The surface this binder covers on its target, an SprT-like domain-containing protein, is a patch of beta strands with loops at its edges. Aromatic and aliphatic side chains lie exposed along the strands, with acidic ones scattered around them. The binder is a helical miniprotein of 66 residues.

The target sequence: MRTEKTVDDLCRKWQTLLRLRDWDIHVELFSAREFSEEDRQGEVFYDISTGQAIIHLLDVDAKLDTPFPYDLEKVLVHELLHLHFAIFEPEKEDSLRHDLWERTVEKMAQVMLRLHRQDNTEDGGR

The starting binder: MKTAKEIKKEMVRKKSKQIKKLLDEGATDEEVDKFGKGNGMPKKMINKIKEAIKKGKTLEEIVEEV

Predicted complex (target, then binder):
Amino acid sequence: MRTEKTVDDLCRKWQTLLRLRDWDIHVELFSAREFSEEDRQGEVFYDISTGQAIIHLLDVDAKLDTPFPYDLEKVLVHELLHLHFAIFEPEKEDSLRHDLWERTVEKMAQVMLRLHRQDNTEDGGR
Amino acid sequence: MKTAKEIKKEMVRKKSKQIKKLLDEGATDEEVDKFGKGNGMPKKMINKIKEAIKKGKTLEEIVEEV
């Protein structure tokens, strides 16, 4: 179980790694019921003009109805990357362009996390 | 240092003012949804703000509700 302080530290780390230190970002842990959409693991509320953002992450103790494991750090990276790609988000949510935009953000989050974890494993001598 | 709740309330107030202005100027629900999505708002928040405005709630009431 991660505390809010531990999640805040994780957010500061990834803000540095993703060059988002100019953003004022806060993370809140949500239960599954608090999200607007079923099976959602993360979301972000942001304002580009002020550089402020609130990220909602699914609490790690929440039970998920999915065969895939929950990875809070990956979800955090995904939501942070939205802050870089927000200006390119297509207006039409039900469109191929919007699907491709979302998939691109997710792929980038997965790649960046994998490389980061591989680097730490080599440095730490697993 | 401002708390996450204080920052969230400031952001909600700003976005609610913008949505209210759009609705006062004749924007459709779809146009408000597009505005909210393009301005960093979760869908649930957009819907709550629209409903509160339709009920005639003040900005202060909306900030406390959302």

Every structure and every verdict on binding here comes from computation, with no experiment behind it.

At the start, the binder's first helix lies across the target's H26, I54 and F45 and reaches D47. Its second helix meets the target's E89 and E93, and the following loop and third helix return to F45. Each mutant is compared with the parent, meaning the best design up to that point. Mutations always refer to the binder.

The first mutant, P42Y, ranks worse than the starting design. Proline 42 sits in the loop before the third helix, resting against the target's E43 and F45. Tyrosine keeps F45 and reaches S36, but lets go of E43. Proline's compact ring may fit this spot better, or its rigidity may help shape the loop, so it stays.

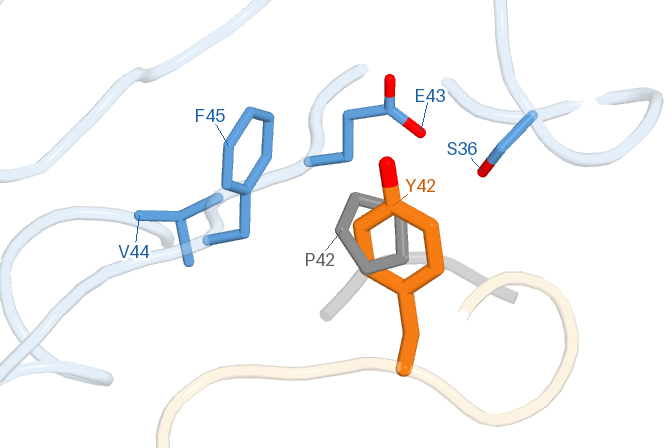
P42Y beside the target's S36, E43, V44 and F45, with the old side chain in gray, the new one in orange and target residues in blue. In every panel, a dashed line is a polar contact in that particular model; the text counts only contacts that most of the models share.

K44Q, in the third helix, comes out ahead in the prediction. The lysine only grazes the target's E34, F35 and S36, whereas glutamine makes a hydrogen bond to S36. Elsewhere, the binder's K37 picks up a contact with the target's E91. A shorter, neutral amide seems a better partner for the serine than a long, mobile lysine. This mutant becomes the parent.

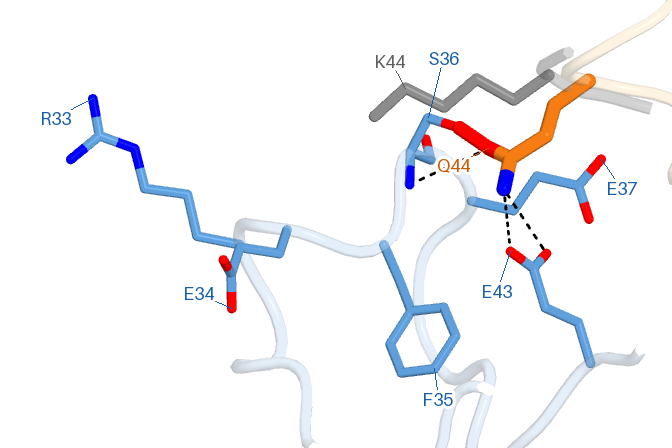
K44Q with the target's R33 through E37 and E43.

A4T is expected to help. Near the start of the first helix, alanine touches the target's H26 and E28. Threonine keeps both contacts and adds a hydrogen bond to H26, which plausibly explains the gain. That gain comes despite losses elsewhere: the binder's I7 leaves I54, K37 leaves E91, and K43 loses a salt bridge to E93. T4 joins Q44 in the parent.

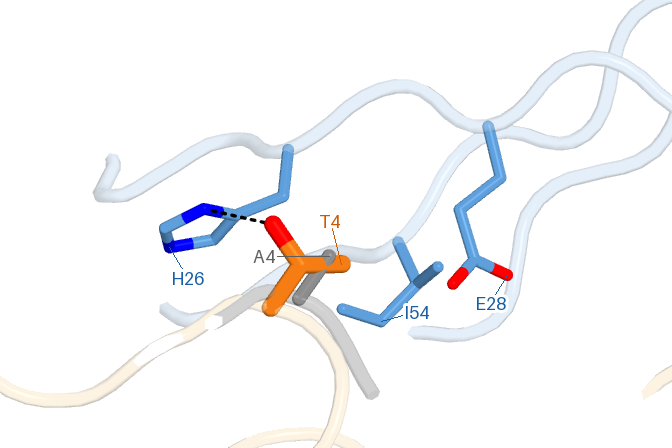
A4T with the target's H26, E28 and I54.

With K15W, the design falls far behind in the prediction. Lysine 15, in the first helix, does double duty, laying its hydrocarbon stem against the target's F45 and pairing its charged tip with D47. Tryptophan touches F45, Y46 and D47 but cannot form the salt bridge. Other contacts rearrange too, with the binder's K8 losing E28 and H56 and M11 losing Y46. Extra aromatic surface appears to be a poor trade for the charge, and the mutation is dropped.

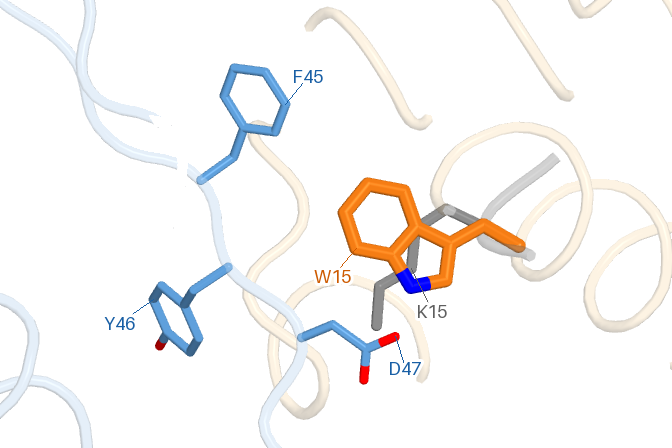
K15W with the target's F45, Y46 and D47.

The double mutant M11K and M45Q is far less likely to bind, by the model. In the parent, M11 of the first helix nestles among the target's F45, Y46, Q52 and I54, while M45 of the third helix also leans on F45. The mutant cannot be placed reliably on the target, so there are no new contacts to read. Putting polar groups against this largely nonpolar patch is a likely cause, though the cost cannot be divided between the mutations. Both methionines remain.

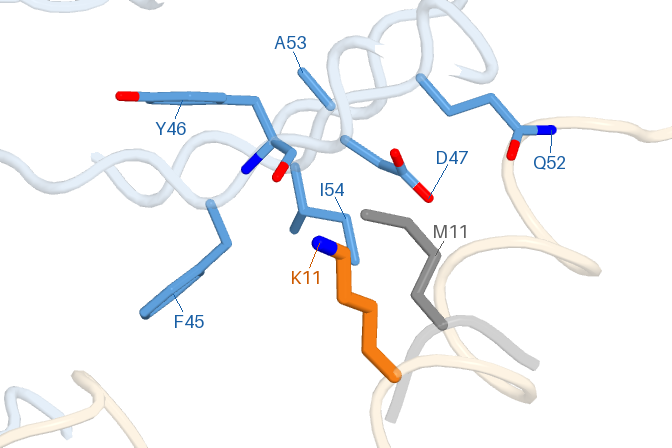
M11K with the target's F45, Y46, D47, Q52, A53 and I54.

Together, K15R and K43R are superior by the score. Arginine 15 does what the lysine did, lying against the target's F45 and forming a salt bridge with D47. In the third helix, K43 has no consistent partner, but arginine there makes a salt bridge with the target's E93. Arginine's broad, charged tip is well suited to carboxylates. The added bridge is a tempting explanation, but neither mutation is tested alone, so the credit goes to the pair. Both enter the parent.

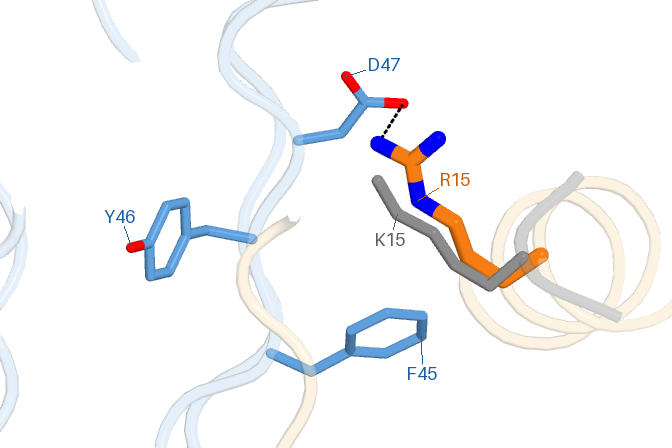
K15R with the target's F45, Y46 and D47.

G40F ranks far worse. Glycine 40, in the loop after the second helix, forms a backbone-to-backbone hydrogen bond with the target's Y46. Phenylalanine loses that bond and touches the target's I48 and I87 instead. Along the first helix, T4 and I7 gain contacts, but K8 loses E28 and H56, and M11 loses I54. Having no side chain probably lets glycine bring the loop close to the target strand, and the parent keeps it.

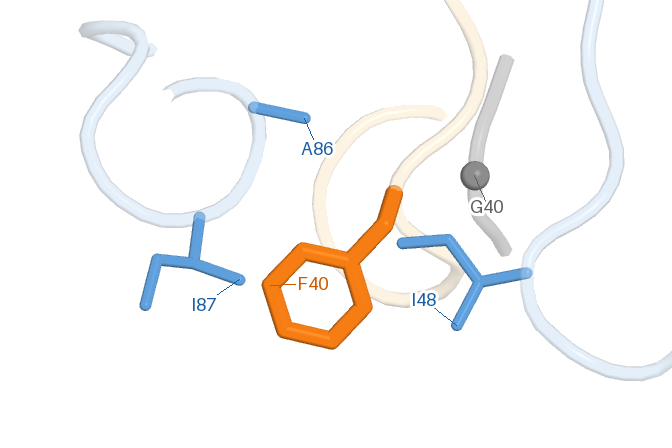
G40F with the target's I48, A86 and I87, the old binder laid onto the new pose.

P42I is expected to hurt badly. In the current parent, the proline lies along the target's E43, V44 and F45. Isoleucine touches F45 and Y46 instead, and farther away the binder's T4 loses its hydrogen bond to H26 while K8 loses E28 and H56. With both an aromatic and a branched aliphatic replacement faring worse, proline's particular shape seems to matter more than nonpolar bulk. It stays again.

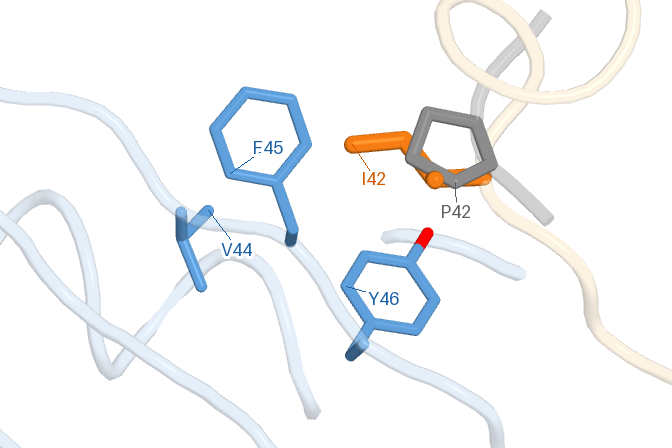
P42I with the target's V44, F45 and Y46, the old binder laid onto the new pose.

Combining K8R with M11W gives a design that is far inferior by the score. The parent's K8, about a helical turn from M11, forms a salt bridge with the target's E28, touches I54 and hydrogen-bonds to H56. The model finds no trustworthy arrangement for the mutant complex. Tryptophan may be too large for the space that methionine fills beside F45 and I54, but the arginine could also contribute. Neither is kept.

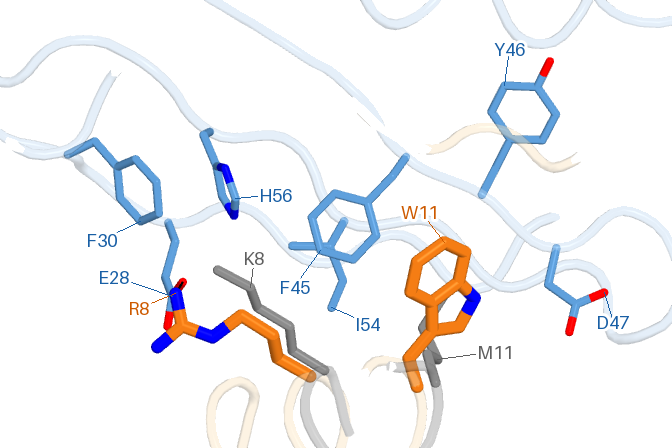
M11W and K8R with the target's E28, F30, F45, Y46, D47, I54 and H56.

M11L paired with N39L comes out far behind in the prediction. Leucine 11 keeps the target's F45 and touches D47, but gives up methionine's contacts with Y46, Q52 and I54. Position 39, at the end of the second helix, stays peripheral: asparagine skims Y46, and leucine skims Y46 and D47. The contacts point toward position 11, where a branched side chain may lack methionine's reach and flexibility, although the pairing leaves that unproven. The parent is unchanged.

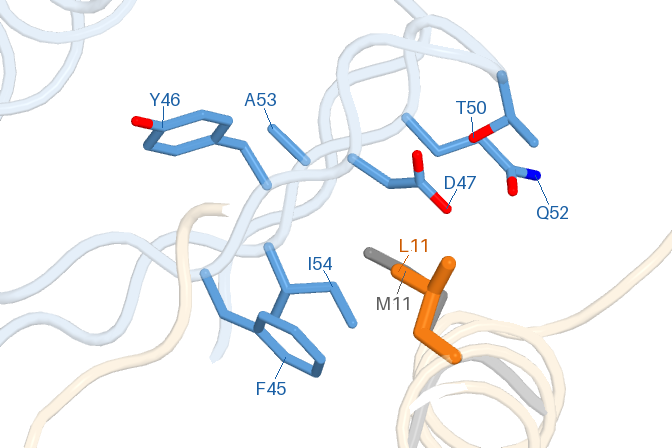
M11L with the target's F45, Y46, D47, T50, Q52, A53 and I54.

R15E makes the design much less likely to bind, by the model. The arginine lies against the target's F45 and pairs with D47, and with glutamate in its place no dependable bound structure emerges. The reversal would put a negative charge next to D47, turning attraction into repulsion. This agrees with K15W, which also removed the positive charge. Arginine is retained.

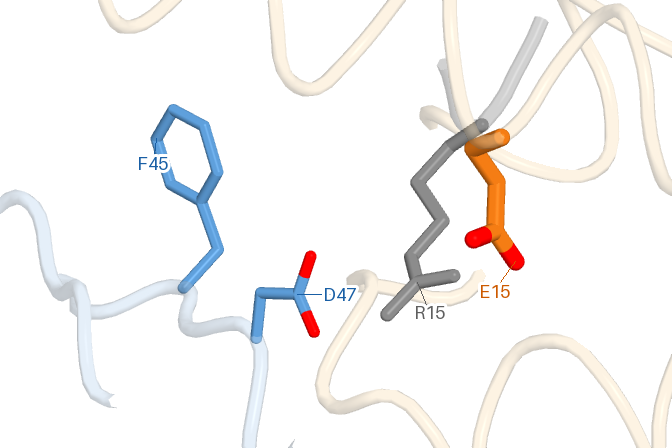
R15E with the target's F45 and D47.

K8S ranks about level with the parent. Serine still touches the target's I54, but the lysine's salt bridge to E28 and hydrogen bond to H56 are gone, as is the bond from the binder's T4 to H26. The contacts do not explain why this costs so little. It does caution against blaming earlier setbacks on the loss of these same interactions. With no gain, K8 stays.

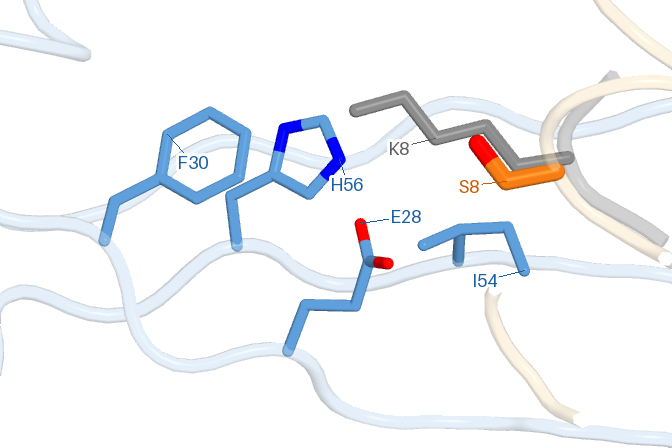
K8S with the target's E28, F30, I54 and H56.

M45L is expected to make little difference. Methionine and leucine both rest against the target's F45 from the third helix. This contact apparently can be supplied by either medium-sized nonpolar side chain, and the parent keeps its methionine.

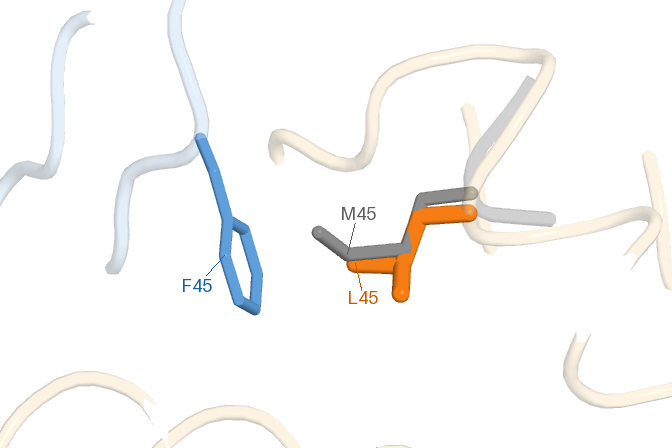
M45L with the target's F45.

The prediction is also essentially unchanged for K37R. From the second helix, lysine forms salt bridges with the target's E89 and E93 and lies against E93, and arginine reproduces all of this. Either long, positive side chain seems to suit these acidic loop residues. K37 remains.

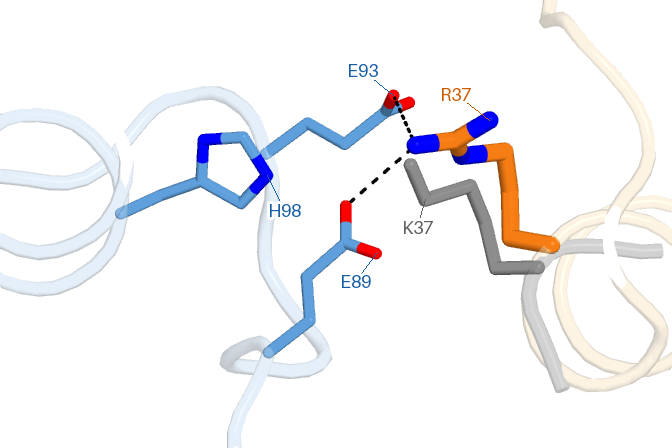
K37R with the target's E89, E93 and H98.

N39H is roughly even with the parent by the score. Histidine, like asparagine, only brushes the target's Y46. With so little contact before or after, there is probably little to gain or lose from this swap, and it is not adopted.

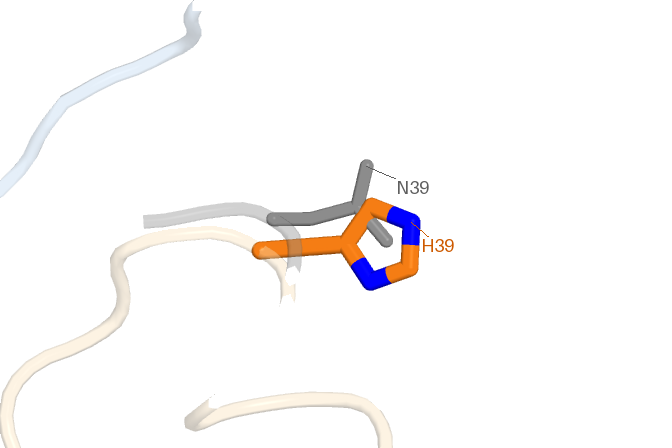
N39H, with no target residue close enough to be drawn.

The double mutant M11Y and M41Y ranks far worse, and the binder shifts on the target. Tyrosine 11 keeps F45 but trades Y46, Q52 and I54 for F30 and H56. In the loop, where M41 touches F45, the new tyrosine spreads onto Q52, A53 and I54, taking over part of M11's former site. The binder's T4 loses its hydrogen bond to H26, and K8 loses E28 and I54. The rings may be too bulky for the original fit, though their separate effects are unknown. Both are discarded.

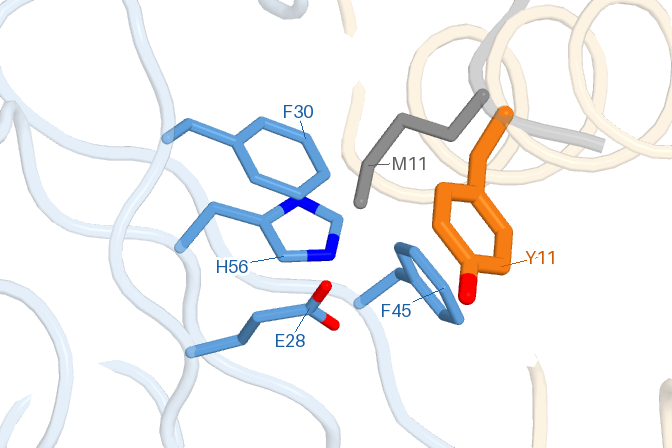
M11Y with the target's E28, F30, F45 and H56, the old binder laid onto the new pose.

R15D together with K37V is expected to hurt severely. The parent's R15 pairs with the target's D47, and its K37 with E89 and E93. The mutant removes both positive charges and yields no credible placement on the target. Given the result for R15E, an acid at position 15 could be enough to explain this, so it says little about valine at 37. The parent stands.

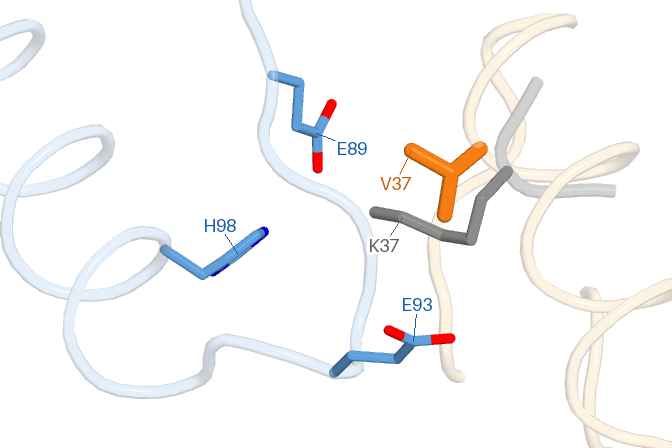
K37V with the target's E89, E93 and H98.

K5E comes out about even in the prediction. Lysine 5, early in the first helix, forms a salt bridge with the target's E28, and glutamate puts a like charge close to that same residue. The contacts alone would suggest a penalty. Perhaps side chains at this end of the interface have room to turn toward water, softening both attraction and repulsion. The mutation is not kept.

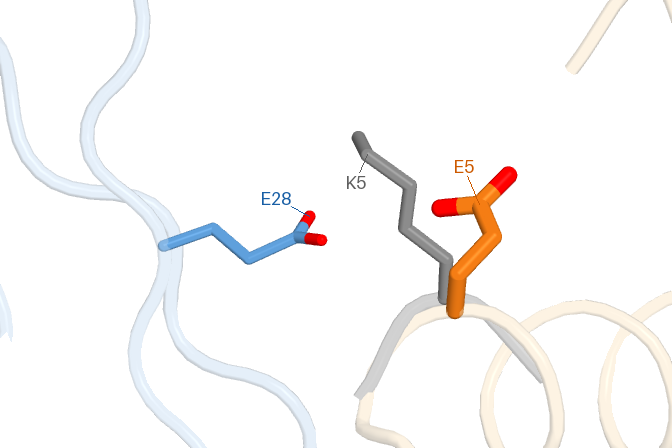
K5E with the target's E28.

The best design overall is the parent formed when K15R and K43R joined K44Q and A4T. It ranks far better than the starting binder, and its predicted interface is confident.

Its sequence: MKTTKEIKKEMVRKRSKQIKKLLDEGATDEEVDKFGKGNGMPRQMINKIKEAIKKGKTLEEIVEEV

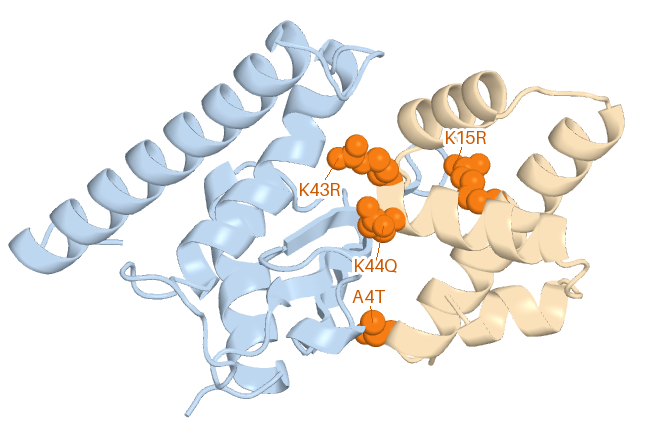
The final complex, with the target in pale blue, the binder in pale orange and side chains that differ from the start as orange spheres.

For this target, the predictions favor a close nonpolar fit around F45, with positive charges meeting the nearby acids. The binder's M11, V12, M41, P42 and M45 surround that ring, and M11 also extends to Y46, Q52 and I54. Methionine is the safest choice at 11: every mutant replacing it does much worse, although each carries a second mutation. Position 45 accepts methionine or leucine. In the loop, the model prefers glycine at 40, with its backbone bond to the target's Y46, and proline at 42.

Position 15 calls for a long, positive side chain that can lie against the target's F45 and reach D47, which the binder's K14 also pairs with. Lysine or arginine serves at 37, facing E89 and E93, and arginine at 43 reaches E93 as part of a favorable double mutation. At the edges, the predictions favor threonine at 4 beside the target's H26 and glutamine at 44 beside S36.

The changes to avoid, by the model, are acids or tryptophan at 15, bulk at 40, tyrosine or isoleucine at 42, and probably charged or aromatic side chains at 11. Salt bridges differ greatly in their apparent worth: those from positions 5 and 8 to the target's E28 can each be given up with little predicted cost, while every mutant that removes the positive charge at 15 falls far behind.